A binder for this site on the YbaK/aminoacyl-tRNA synthetase-associated domain-containing protein has to cover a patch of leucine, isoleucine and proline while accommodating the lysines, arginines and aspartate around it. Burying the nonpolar groups is generally favorable, but burying the charges is costly unless they find partners.

Target sequence: MDNCESKLKKYISEHNIRAEHLRFEKSLHSVQELLRVTGLPLEEITKTIIFTGGDNGERTHEMRQSAVAAMIPAMFRVSASRLKEAVGFDVEIAMPKEALERTGYPVGGMPCFGYDAMLIVDPKVLDREYVYTGGGSEFSIIKMATSEILKFSPIIKRVTGKKSN

Starting minibinder, 77 residues: EAFLDRSLGSRAFRRGNETFFYYVSPDDETGELTVYVFRRRRNPRTGSSVIELLGRAIVEDEAEAERIADRVRRAAQ

Predicted starting complex, target first:
């Protein structure tokens, strides 16, 4: 069992989060592979993208201590300008190593909870009663109610840009 | 009365430990506007908060969104 998956499953249990952890034999290393392996509707698939403070020269404890987690439908990309407006400072996408260091979870398996970050949820995520998100590894996803995500008191703002290719 | 809060947006109505707010989101492809109406409940003992989605509707403009948000709020009170 993946160490990050075990950590996430423990977090779910300890915090009584109503979420279903689903593990697969094959890697879900892309949205296309996920759809092929699982047969799930694209519209229910979400991703969480990690950002950090930008290079505008400002240094604050908030920018250095907390990641920004942007949760969007998988069919879209994050708009950096909309995300900046939502959080109030410049942002850069975190490189995979930095995302792992900041959150304890890998890119390709990033959950929307279980770590210290400013969580922003795009309203389009809330168009569905249930969604799927990263489950701690490239082999796993979590099914959860969007009402459960709202219990983390995220910032709810439009942060999507163009659709993904 | 509405008040500004970065976490709640610019359209909020506070009543005790409950804050009602809404967000109007455009669809970049269709131009359709969707209003999302929320209630944030603050636990006065712990200071923690929970958000609940109360309703969602397609609207023609922000004036309609505001009317719908008011209706949803009143029904939830």
């Amino acid at each position: 069992m993946d160490n990050c998956e075990s950590k996430l499953k423990k977090y779910i249990s300890e915090h009584n989060i109503r979420a279903e952890h689903l593990r697969f034999e094959k890697s879900l290393h892309s949205v296309q592979e996920l759809l092929r392996v699982t047969g799930l509707p694209l519209e229910e698939i979400t991703k969480t993208i990690i950002f950090t403070g930008g290079d505008n020269g400002e240094r604050t404890h908030e920018m250095r201590q907390s990641a920004v987690a942007a949760m969007i439908p998988a069919m879209f990309r994050v708009s950096a300008s909309r995300l900046k407006e939502a959080v109030g400072f410049d942002v850069e996408i975190a490189m995979p190593k930095e995302a792992l260091e900041r959150t304890g979870y890998p890119v390709g398996g990033m959950p929307c909870f279980g770590y210290d970050a400013m969580l922003i949820v795009d309203p389009k995520v809330l168009d569905r009663e249930y969604v799927y998100t990263g489950g701690g590894s490239e082999f796993s996803i979590i099914k959860m109610a969007t009402s459960e995500i709202l219990k983390f008191s995220p910032i709810i703002k439009r942060v999507t840009g163009k659709k993904s290719n | 009365e509405a008040f500004l809060d970065r976490s709640l947006g610019s359209r909020a109505f506070r009543r005790g430990n409950e804050t009602f707010f809404y967000y109007v989101s455009p669809d970049d492809e269709t131009g359709e506007l969707t209003v999302y109406v929320f209630r944030r409940r603050r636990n006065p003992r712990t200071g923690s908060s929970v958000i609940e989605l109360l309703g969602r509707a397609i609207v023609e403009d922000e004036a309609e969104a505001e009317r719908i948000a008011d209706r949803v709020r009143r029904a939830a009170q």

All structures and binding effects described here were predicted by computation, not measured. Each design was made by mutating the best binder so far, called the reference, and was compared with it.

## Design 1: Asp28, Glu52

Aspartate 28 was mutated to arginine and glutamate 52 to lysine. The loop residue Asp28 had formed salt bridges with target Arg82 and Arg158, while Glu52, on strand 4, only grazed target Leu150. The pair was predicted to be severely damaging, and no reliable binding mode emerged. Repulsion between Arg28 and the two target arginines is a likely cause, though it was not isolated.

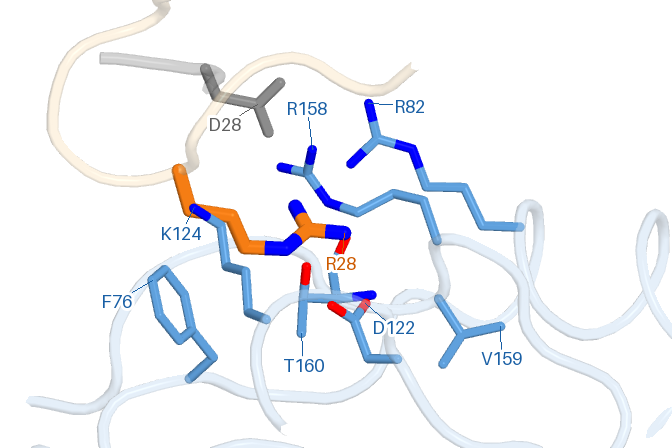
Aspartate 28 to arginine, overlaid on the reference pose near target Arg82 and Arg158, with the old side chain gray, the new one orange and target residues blue. Throughout, dashed lines are the polar contacts of just the one model drawn; a bond that most other predictions lack is treated as absent in the text.

## Design 2: Arg6

Arginine 6, in a loop that brushed target Ala86, Val87, Gly88, Ile155 and Lys157, was changed to asparagine. This design came out far behind in the prediction and could not be placed with confidence. Such light contacts do not explain so large a loss.

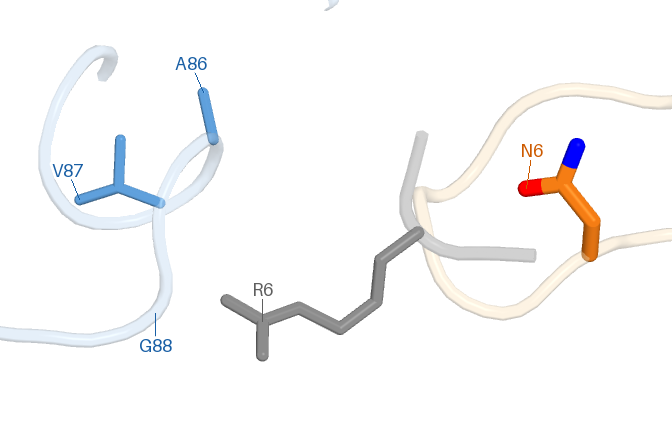
Arginine 6 to asparagine, overlaid on the reference pose near target Ala86, Val87 and Gly88.

## Design 3: Leu8, Val50

The mutations were leucine 8 to proline, in a loop without steady target contact, and valine 50 to alanine, on strand 4 against target Lys151. The result was expected to be a stronger binder and became the reference. Pro8 made no lasting contact, and Ala50 only skimmed target Leu150, Lys151 and Ser153, so the contacts leave the gain unexplained. Proline may have stiffened the loop.

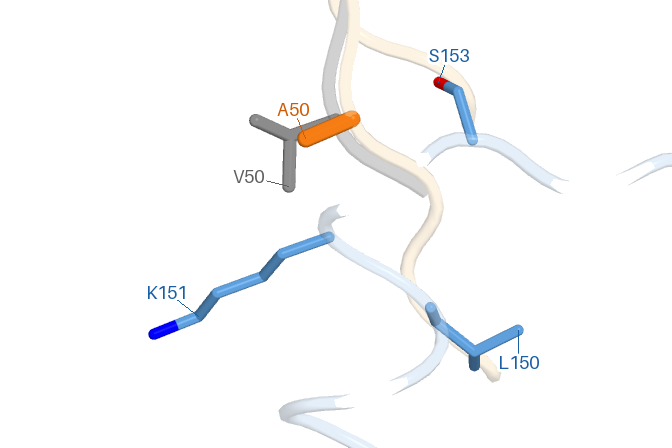
Valine 50 to alanine beside target Leu150, Lys151 and Ser153.

## Design 4: Glu29, Tyr36, Ala50

This design combined glutamate 29 to tryptophan, tyrosine 36 to serine and alanine 50 to serine. The loop residue Glu29 had paired with target Lys163, and Ala50 had made only light contact. Tyr36, on strand 3, had rested on target Pro123 and hydrogen-bonded to Asp127. A much weaker binder was predicted, with no dependable pose. Removing both a charge pair and an aromatic contact could account for that.

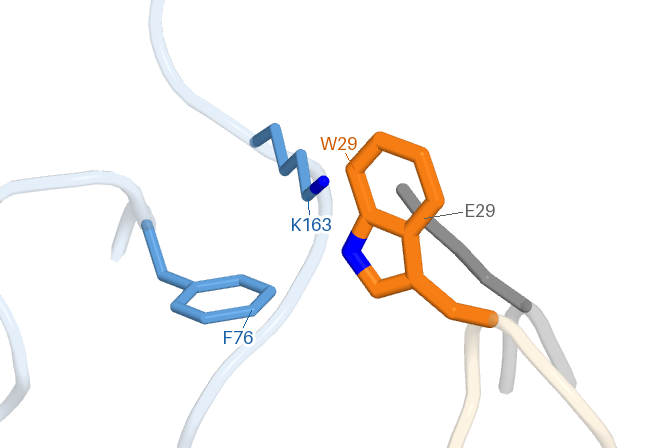
Glutamate 29 to tryptophan, overlaid on the reference pose near target Phe76 and Lys163.

## Design 5: Asp27, Ile51, Arg56

Aspartate 27 was mutated to phenylalanine, isoleucine 51 to methionine and arginine 56 to serine. Asp27 and Arg56 had formed salt bridges with target Lys124 and Asp127, respectively. Ile51, on strand 4, had nestled against target Leu150, Ser153 and Ile156. The set was predicted to be highly damaging, leaving the binder's position uncertain. Lost charge pairs and a more flexible side chain at 51 may both have contributed.

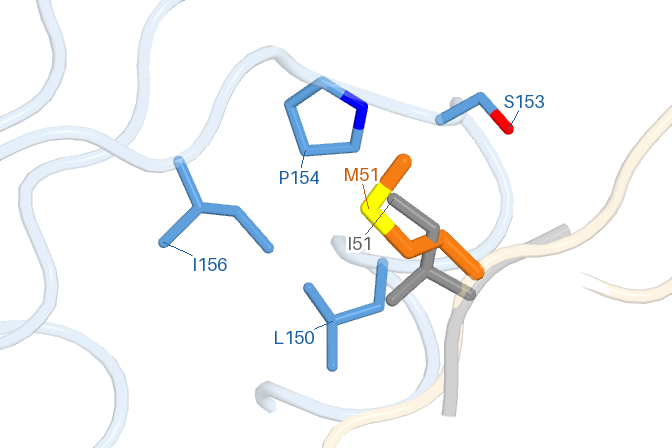
Isoleucine 51 to methionine near target Leu150, Ser153 and Ile156.

## Design 6: Glu18

Glutamate 18, on strand 2 with no stable target contact, was changed to valine. The design came out ahead in the prediction and was carried forward as the reference. Val18 also stayed clear of the target, so any benefit was probably indirect, perhaps from valine's preference for β-strands.

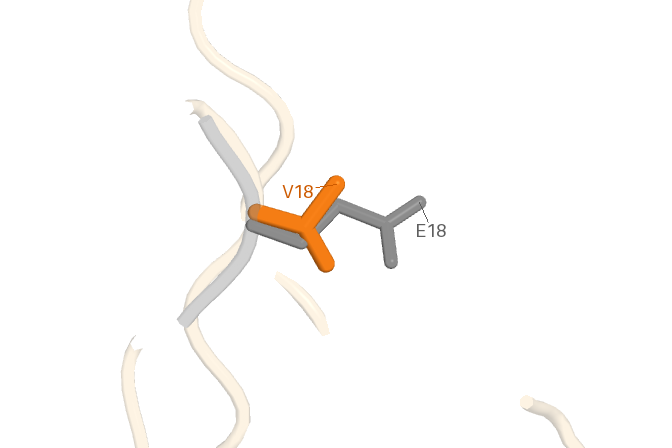
Glutamate 18 to valine, with no target residue close enough to draw.

## Design 7: Ser25

Serine 25, which lay on strand 2 against target Pro123, was mutated to aspartate. The outcome was expected to be a weaker binder. Asp25 kept that contact and added a salt bridge to target Arg158, but binder Arg56 lost its hydrogen bond to the backbone of target Asp127. The new pair may not have repaid that loss and the cost of partly burying a charge.

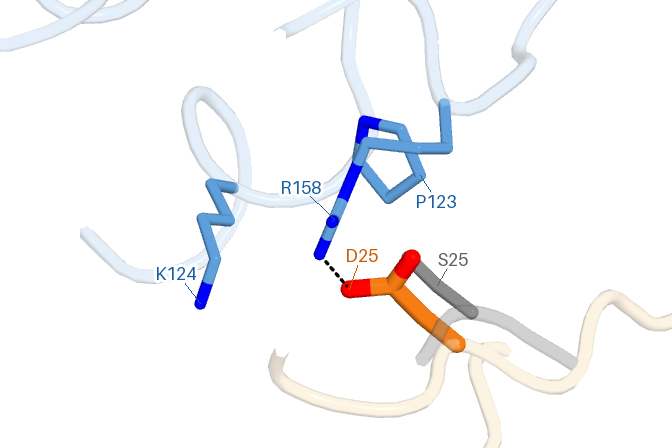
Serine 25 to aspartate near target Pro123, Lys124 and Arg158.

## Design 8: Phe13, Ser25

Serine 25 to aspartate, next to target Pro123, was combined with phenylalanine 13 to tryptophan, at a strand 1 position outside the interface. The prediction put this design far behind, without a trustworthy pose. Since Asp25 alone had cost less, the larger ring probably added harm, possibly by disturbing the binder's fold.

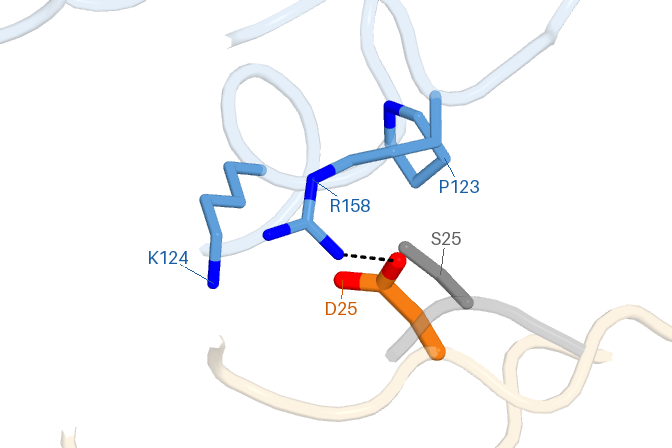
Serine 25 to aspartate in this design, with target Pro123, Lys124 and Arg158.

## Design 9: Ser49, Ile51

Strand 4 received serine 49 to valine and isoleucine 51 to valine. The Ser49 backbone had hydrogen-bonded to target Ser153. Ile51 had shared a backbone hydrogen bond with target Leu150 and packed against it, Ser153 and Ile156. These mutations were predicted to be very damaging, and no clear complex formed in the model. Val51 may have covered the nonpolar patch less well, although Val49 could share the blame.

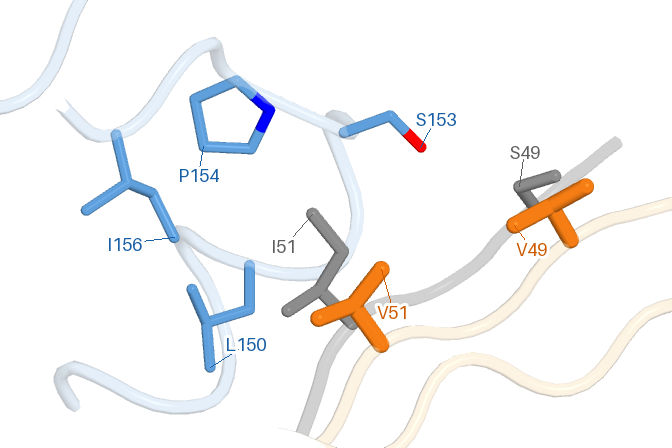
Isoleucine 51 to valine and serine 49 to valine near target Leu150, Ser153 and Ile156.

## Design 10: Tyr36, Ala50

Tyrosine 36, the partner of target Pro123 and Asp127, was changed to tryptophan, and the lightly engaged alanine 50 to isoleucine. The design was expected to be a far weaker binder, and its placement was unreliable. Tryptophan is bulkier and lacks the hydroxyl suited to target Asp127, which is one plausible cause.

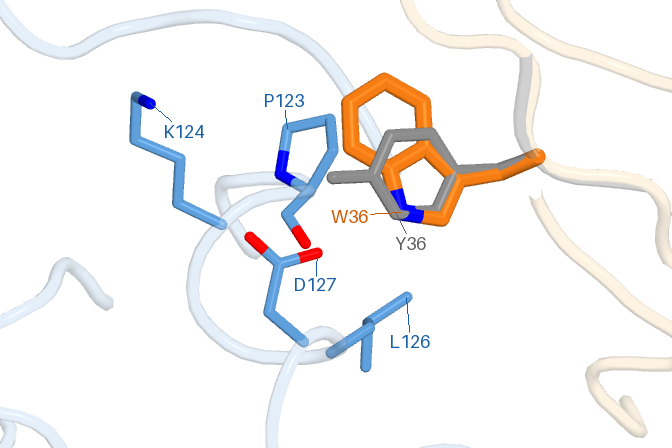
Tyrosine 36 to tryptophan, overlaid on the reference pose near target Pro123, Leu126 and Asp127.

## Design 11: Glu29, Ser49, Leu53

The mutations were glutamate 29 to aspartate, serine 49 to threonine and leucine 53 to tyrosine. Glu29 had paired with target Lys163, the Ser49 backbone had bonded to target Ser153, and Leu53 had grazed target Leu126 and Leu150. The combination fell far behind in the prediction and gave no convincing pose. Added bulk on strand 4 may have spoiled the fit.

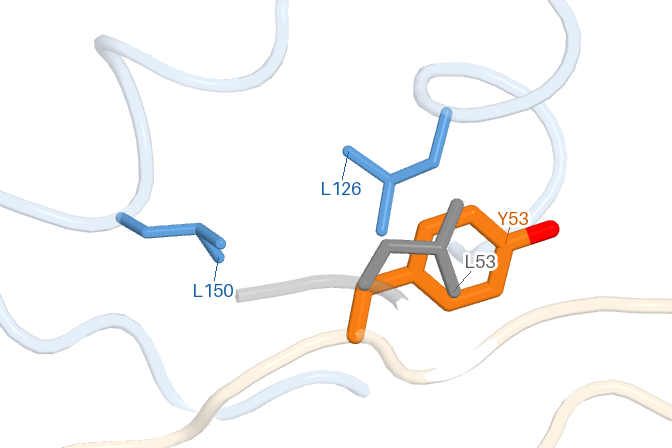
Leucine 53 to tyrosine beside target Leu126 and Leu150.

## Design 12: Tyr23, Tyr36, Leu53

Tyrosine 23 was mutated to glutamate, tyrosine 36 to leucine and leucine 53 to tryptophan. Tyr23, on strand 2, had lain against target Pro123, Lys157 and Arg158, hydrogen-bonding to the Arg158 backbone. Tyr36 had engaged target Pro123 and Asp127, while Leu53 made little contact. Heavy damage was predicted, with no settled binding mode. Placing a charge by the nonpolar patch while removing both tyrosines was probably costly.

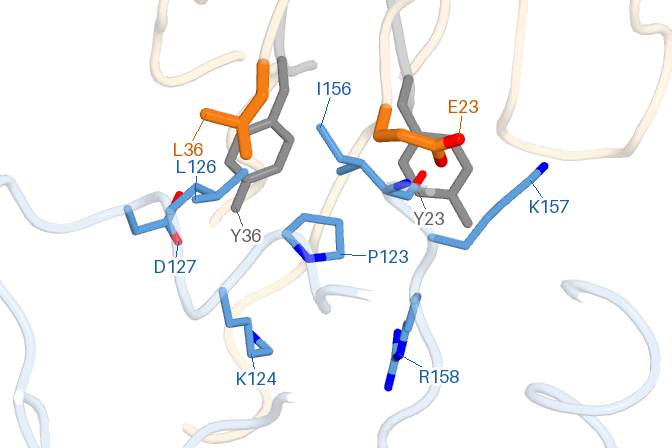
Tyrosine 23 to glutamate and tyrosine 36 to leucine near target Pro123, Asp127, Ile156 and Arg158.

## Design 13: Arg15, Tyr23, Ala50

This design carried arginine 15 to aspartate, tyrosine 23 to valine and alanine 50 to valine. Arg15, on strand 1, had no steady target partner, Tyr23 had contacted target Pro123, Lys157 and Arg158, and Ala50 had skimmed the surface around target Lys151. The set was predicted to be advantageous and became the reference.

Val23 and binder Phe21 now packed against target Ile156, Val50 regained target Lys151, and Asp15 stayed out of contact. Binder Ser25 traded target Pro123 for a hydrogen bond to Arg158, and binder Asp27 lost its salt bridge to target Lys124. Better nonpolar packing may have outweighed the losses, but no single mutation can be credited.

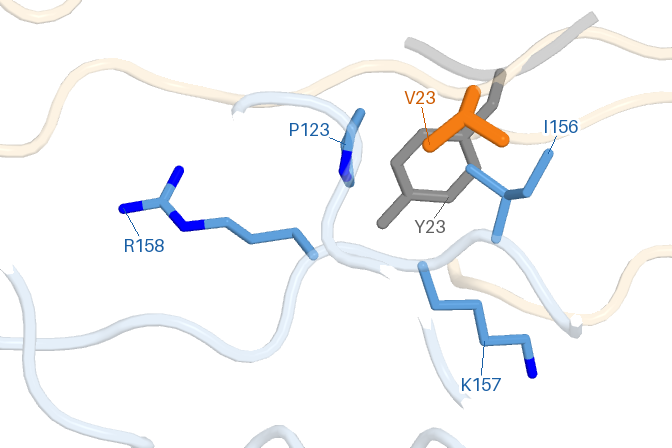
Tyrosine 23 to valine near target Pro123, Ile156, Lys157 and Arg158.

## Design 14: Pro26, Val50

Proline 26, whose backbone hydrogen-bonded to target Arg158, was changed to glutamate, and valine 50, against target Lys151, to alanine. A much weaker binder was expected. Glu26 kept the backbone bond, but binder Ser25 lost its bond to target Arg158, and Ala50 merely brushed target Ser153. New contacts from binder Asp27 and Glu29 to target Lys124 and Lys163 did not compensate. Ala50 had been part of an earlier gain, so the loss of proline's rigidity is the likelier cause.

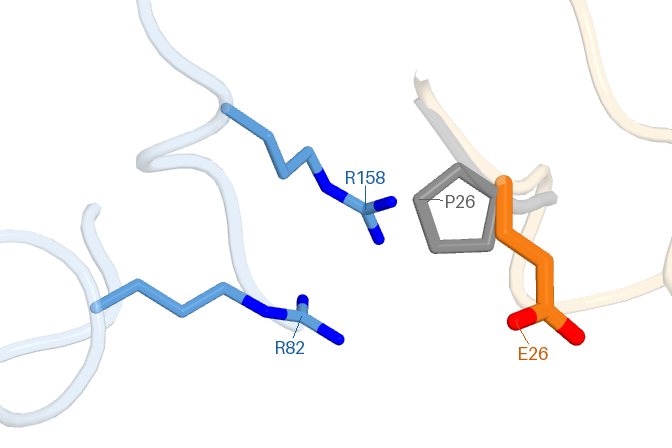
Proline 26 to glutamate near target Arg82 and Arg158.

## Design 15: Ser25, Gly55

Serine 25, now hydrogen-bonded to target Arg158, was mutated to aspartate, and glycine 55, on strand 4 without steady target contact, to arginine. The pair was predicted to be tolerated, with no clear gain, and the reference stood. Asp25 formed salt bridges with target Lys124 and Arg158 but approached target Asp122, so attraction and repulsion may have cancelled. Arg55 found no lasting partner.

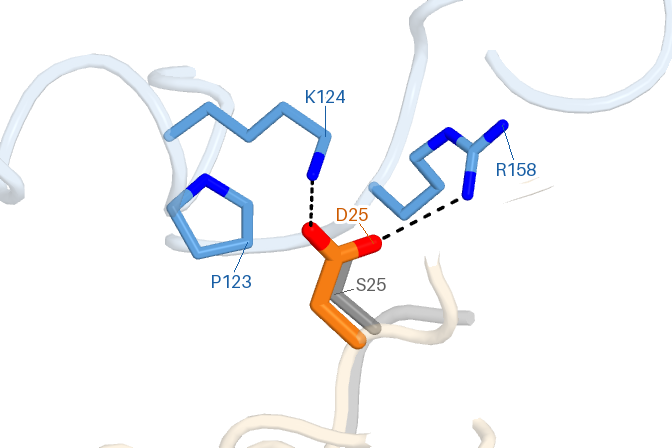
Serine 25 to aspartate beside target Pro123, Lys124 and Arg158.

## Design 16: Ser25, Asp28

Serine 25 to glutamate and aspartate 28 to glutamate altered two partners of target Arg158, of which Asp28 had also paired with target Arg82. The design came out far behind in the prediction. Glu28 kept only the bridge to Arg82, and Glu25 lay against target Pro123 and Arg158 without pairing. Binder Asp27, Glu29 and Phe38 gained contacts, but the lost polar bonds to Arg158 apparently mattered more.

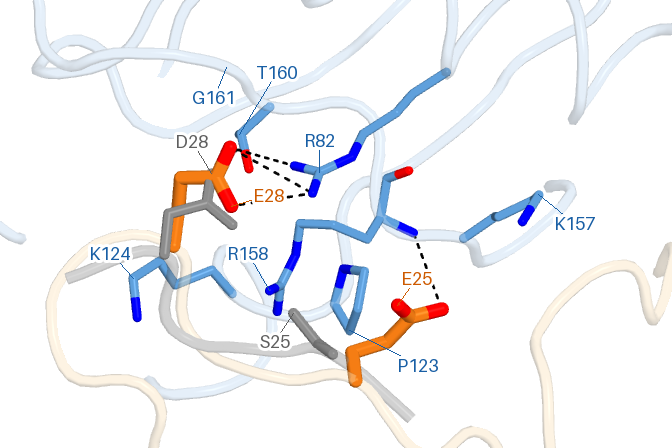
Aspartate 28 to glutamate and serine 25 to glutamate near target Arg82, Pro123 and Arg158.

## Design 17: Glu29, Ile51, Glu52

Glutamate 29 was changed to aspartate, isoleucine 51 to leucine and glutamate 52 to asparagine. Glu29 had paired with target Lys163, Ile51 had covered target Leu150, Ser153 and Ile156, and Glu52 had grazed Leu150. The mutations were predicted to be damaging. Asp29 and Asn52 preserved their contacts, but Leu51 missed target Ser153, and binder Phe21 lost target Ile156. This suggests that side-chain shape mattered at 51.

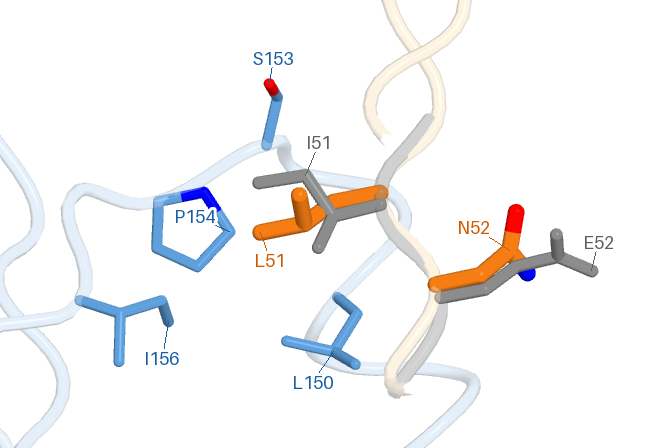
Isoleucine 51 to leucine and glutamate 52 to asparagine near target Leu150, Ser153 and Ile156.

## Design 18: Pro26, Ile51

Proline 26 to glutamate, at the backbone link to target Arg158, was combined with isoleucine 51 to threonine, over target Leu150, Ser153 and Ile156. This was expected to be a weaker binder. Thr51 hydrogen-bonded to target Leu150 and Ser153, and the binder's Val50 backbone also bonded to Ser153, but position 51 no longer reached Ile156. Glu26 kept its backbone bond, while binder Ser25 again lost target Arg158. The added hydrogen bonds seemingly did not make up for these losses.

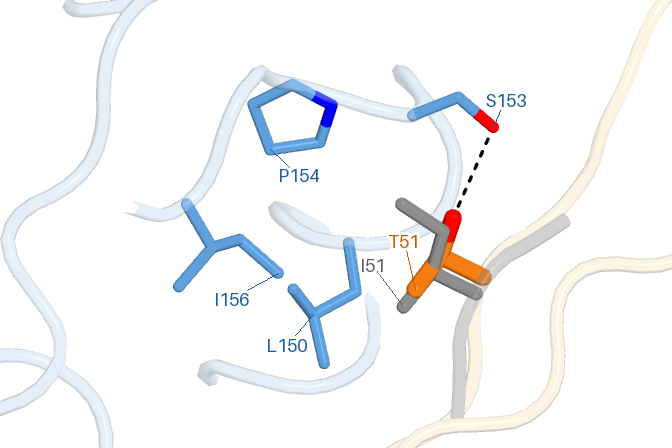
Isoleucine 51 to threonine near target Leu150, Ser153 and Ile156.

## The resulting binder

Design 13 was the best overall and came out far ahead of the start in the prediction, with a confidently modelled interface. It carried leucine 8 to proline, arginine 15 to aspartate, glutamate 18 to valine and tyrosine 23 to valine, with position 50 back at valine.

Final sequence: EAFLDRSPGSRAFRDGNVTFFYVVSPDDETGELTVYVFRRRRNPRTGSSVIELLGRAIVEDEAEAERIADRVRRAAQ

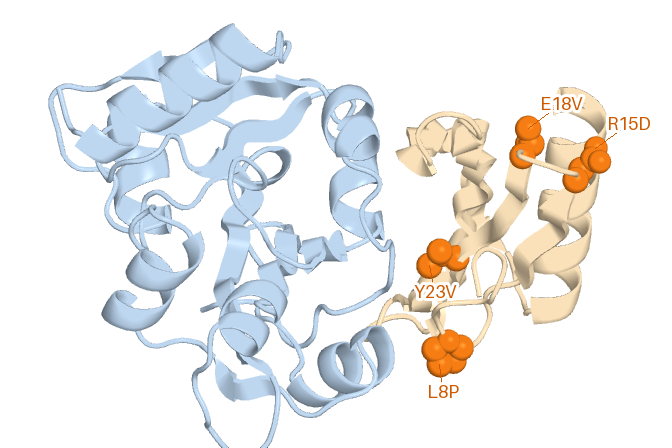
The final complex, with the target pale blue, the binder pale orange and side chains that differ from the start as orange spheres.

## What this target wants

The predictions favored a nonpolar center, with binder Phe21, Val23, Phe38 and Ile51 around target Ile156, Phe38 also on target Leu126, Ile51 on Leu150 and Val50 on Lys151. Around it, they favored well-matched polar partners: Asp28 between target Arg82 and Arg158, Ser25 and the Pro26 backbone at Arg158, an acid at 29 for target Lys163, Tyr36 and Arg56 for target Asp127, and the Ser49 backbone for target Ser153. Positions with little or no contact also counted, with arginine preferred at 6 and valine at 18.

The predictions disfavored every design that replaced Pro26, Asp28, Tyr36, Ser49 or Ile51, even with similar residues, although those mutations always came with others. They also gave no reason to put an acid at 25, where even new salt bridges brought no net gain.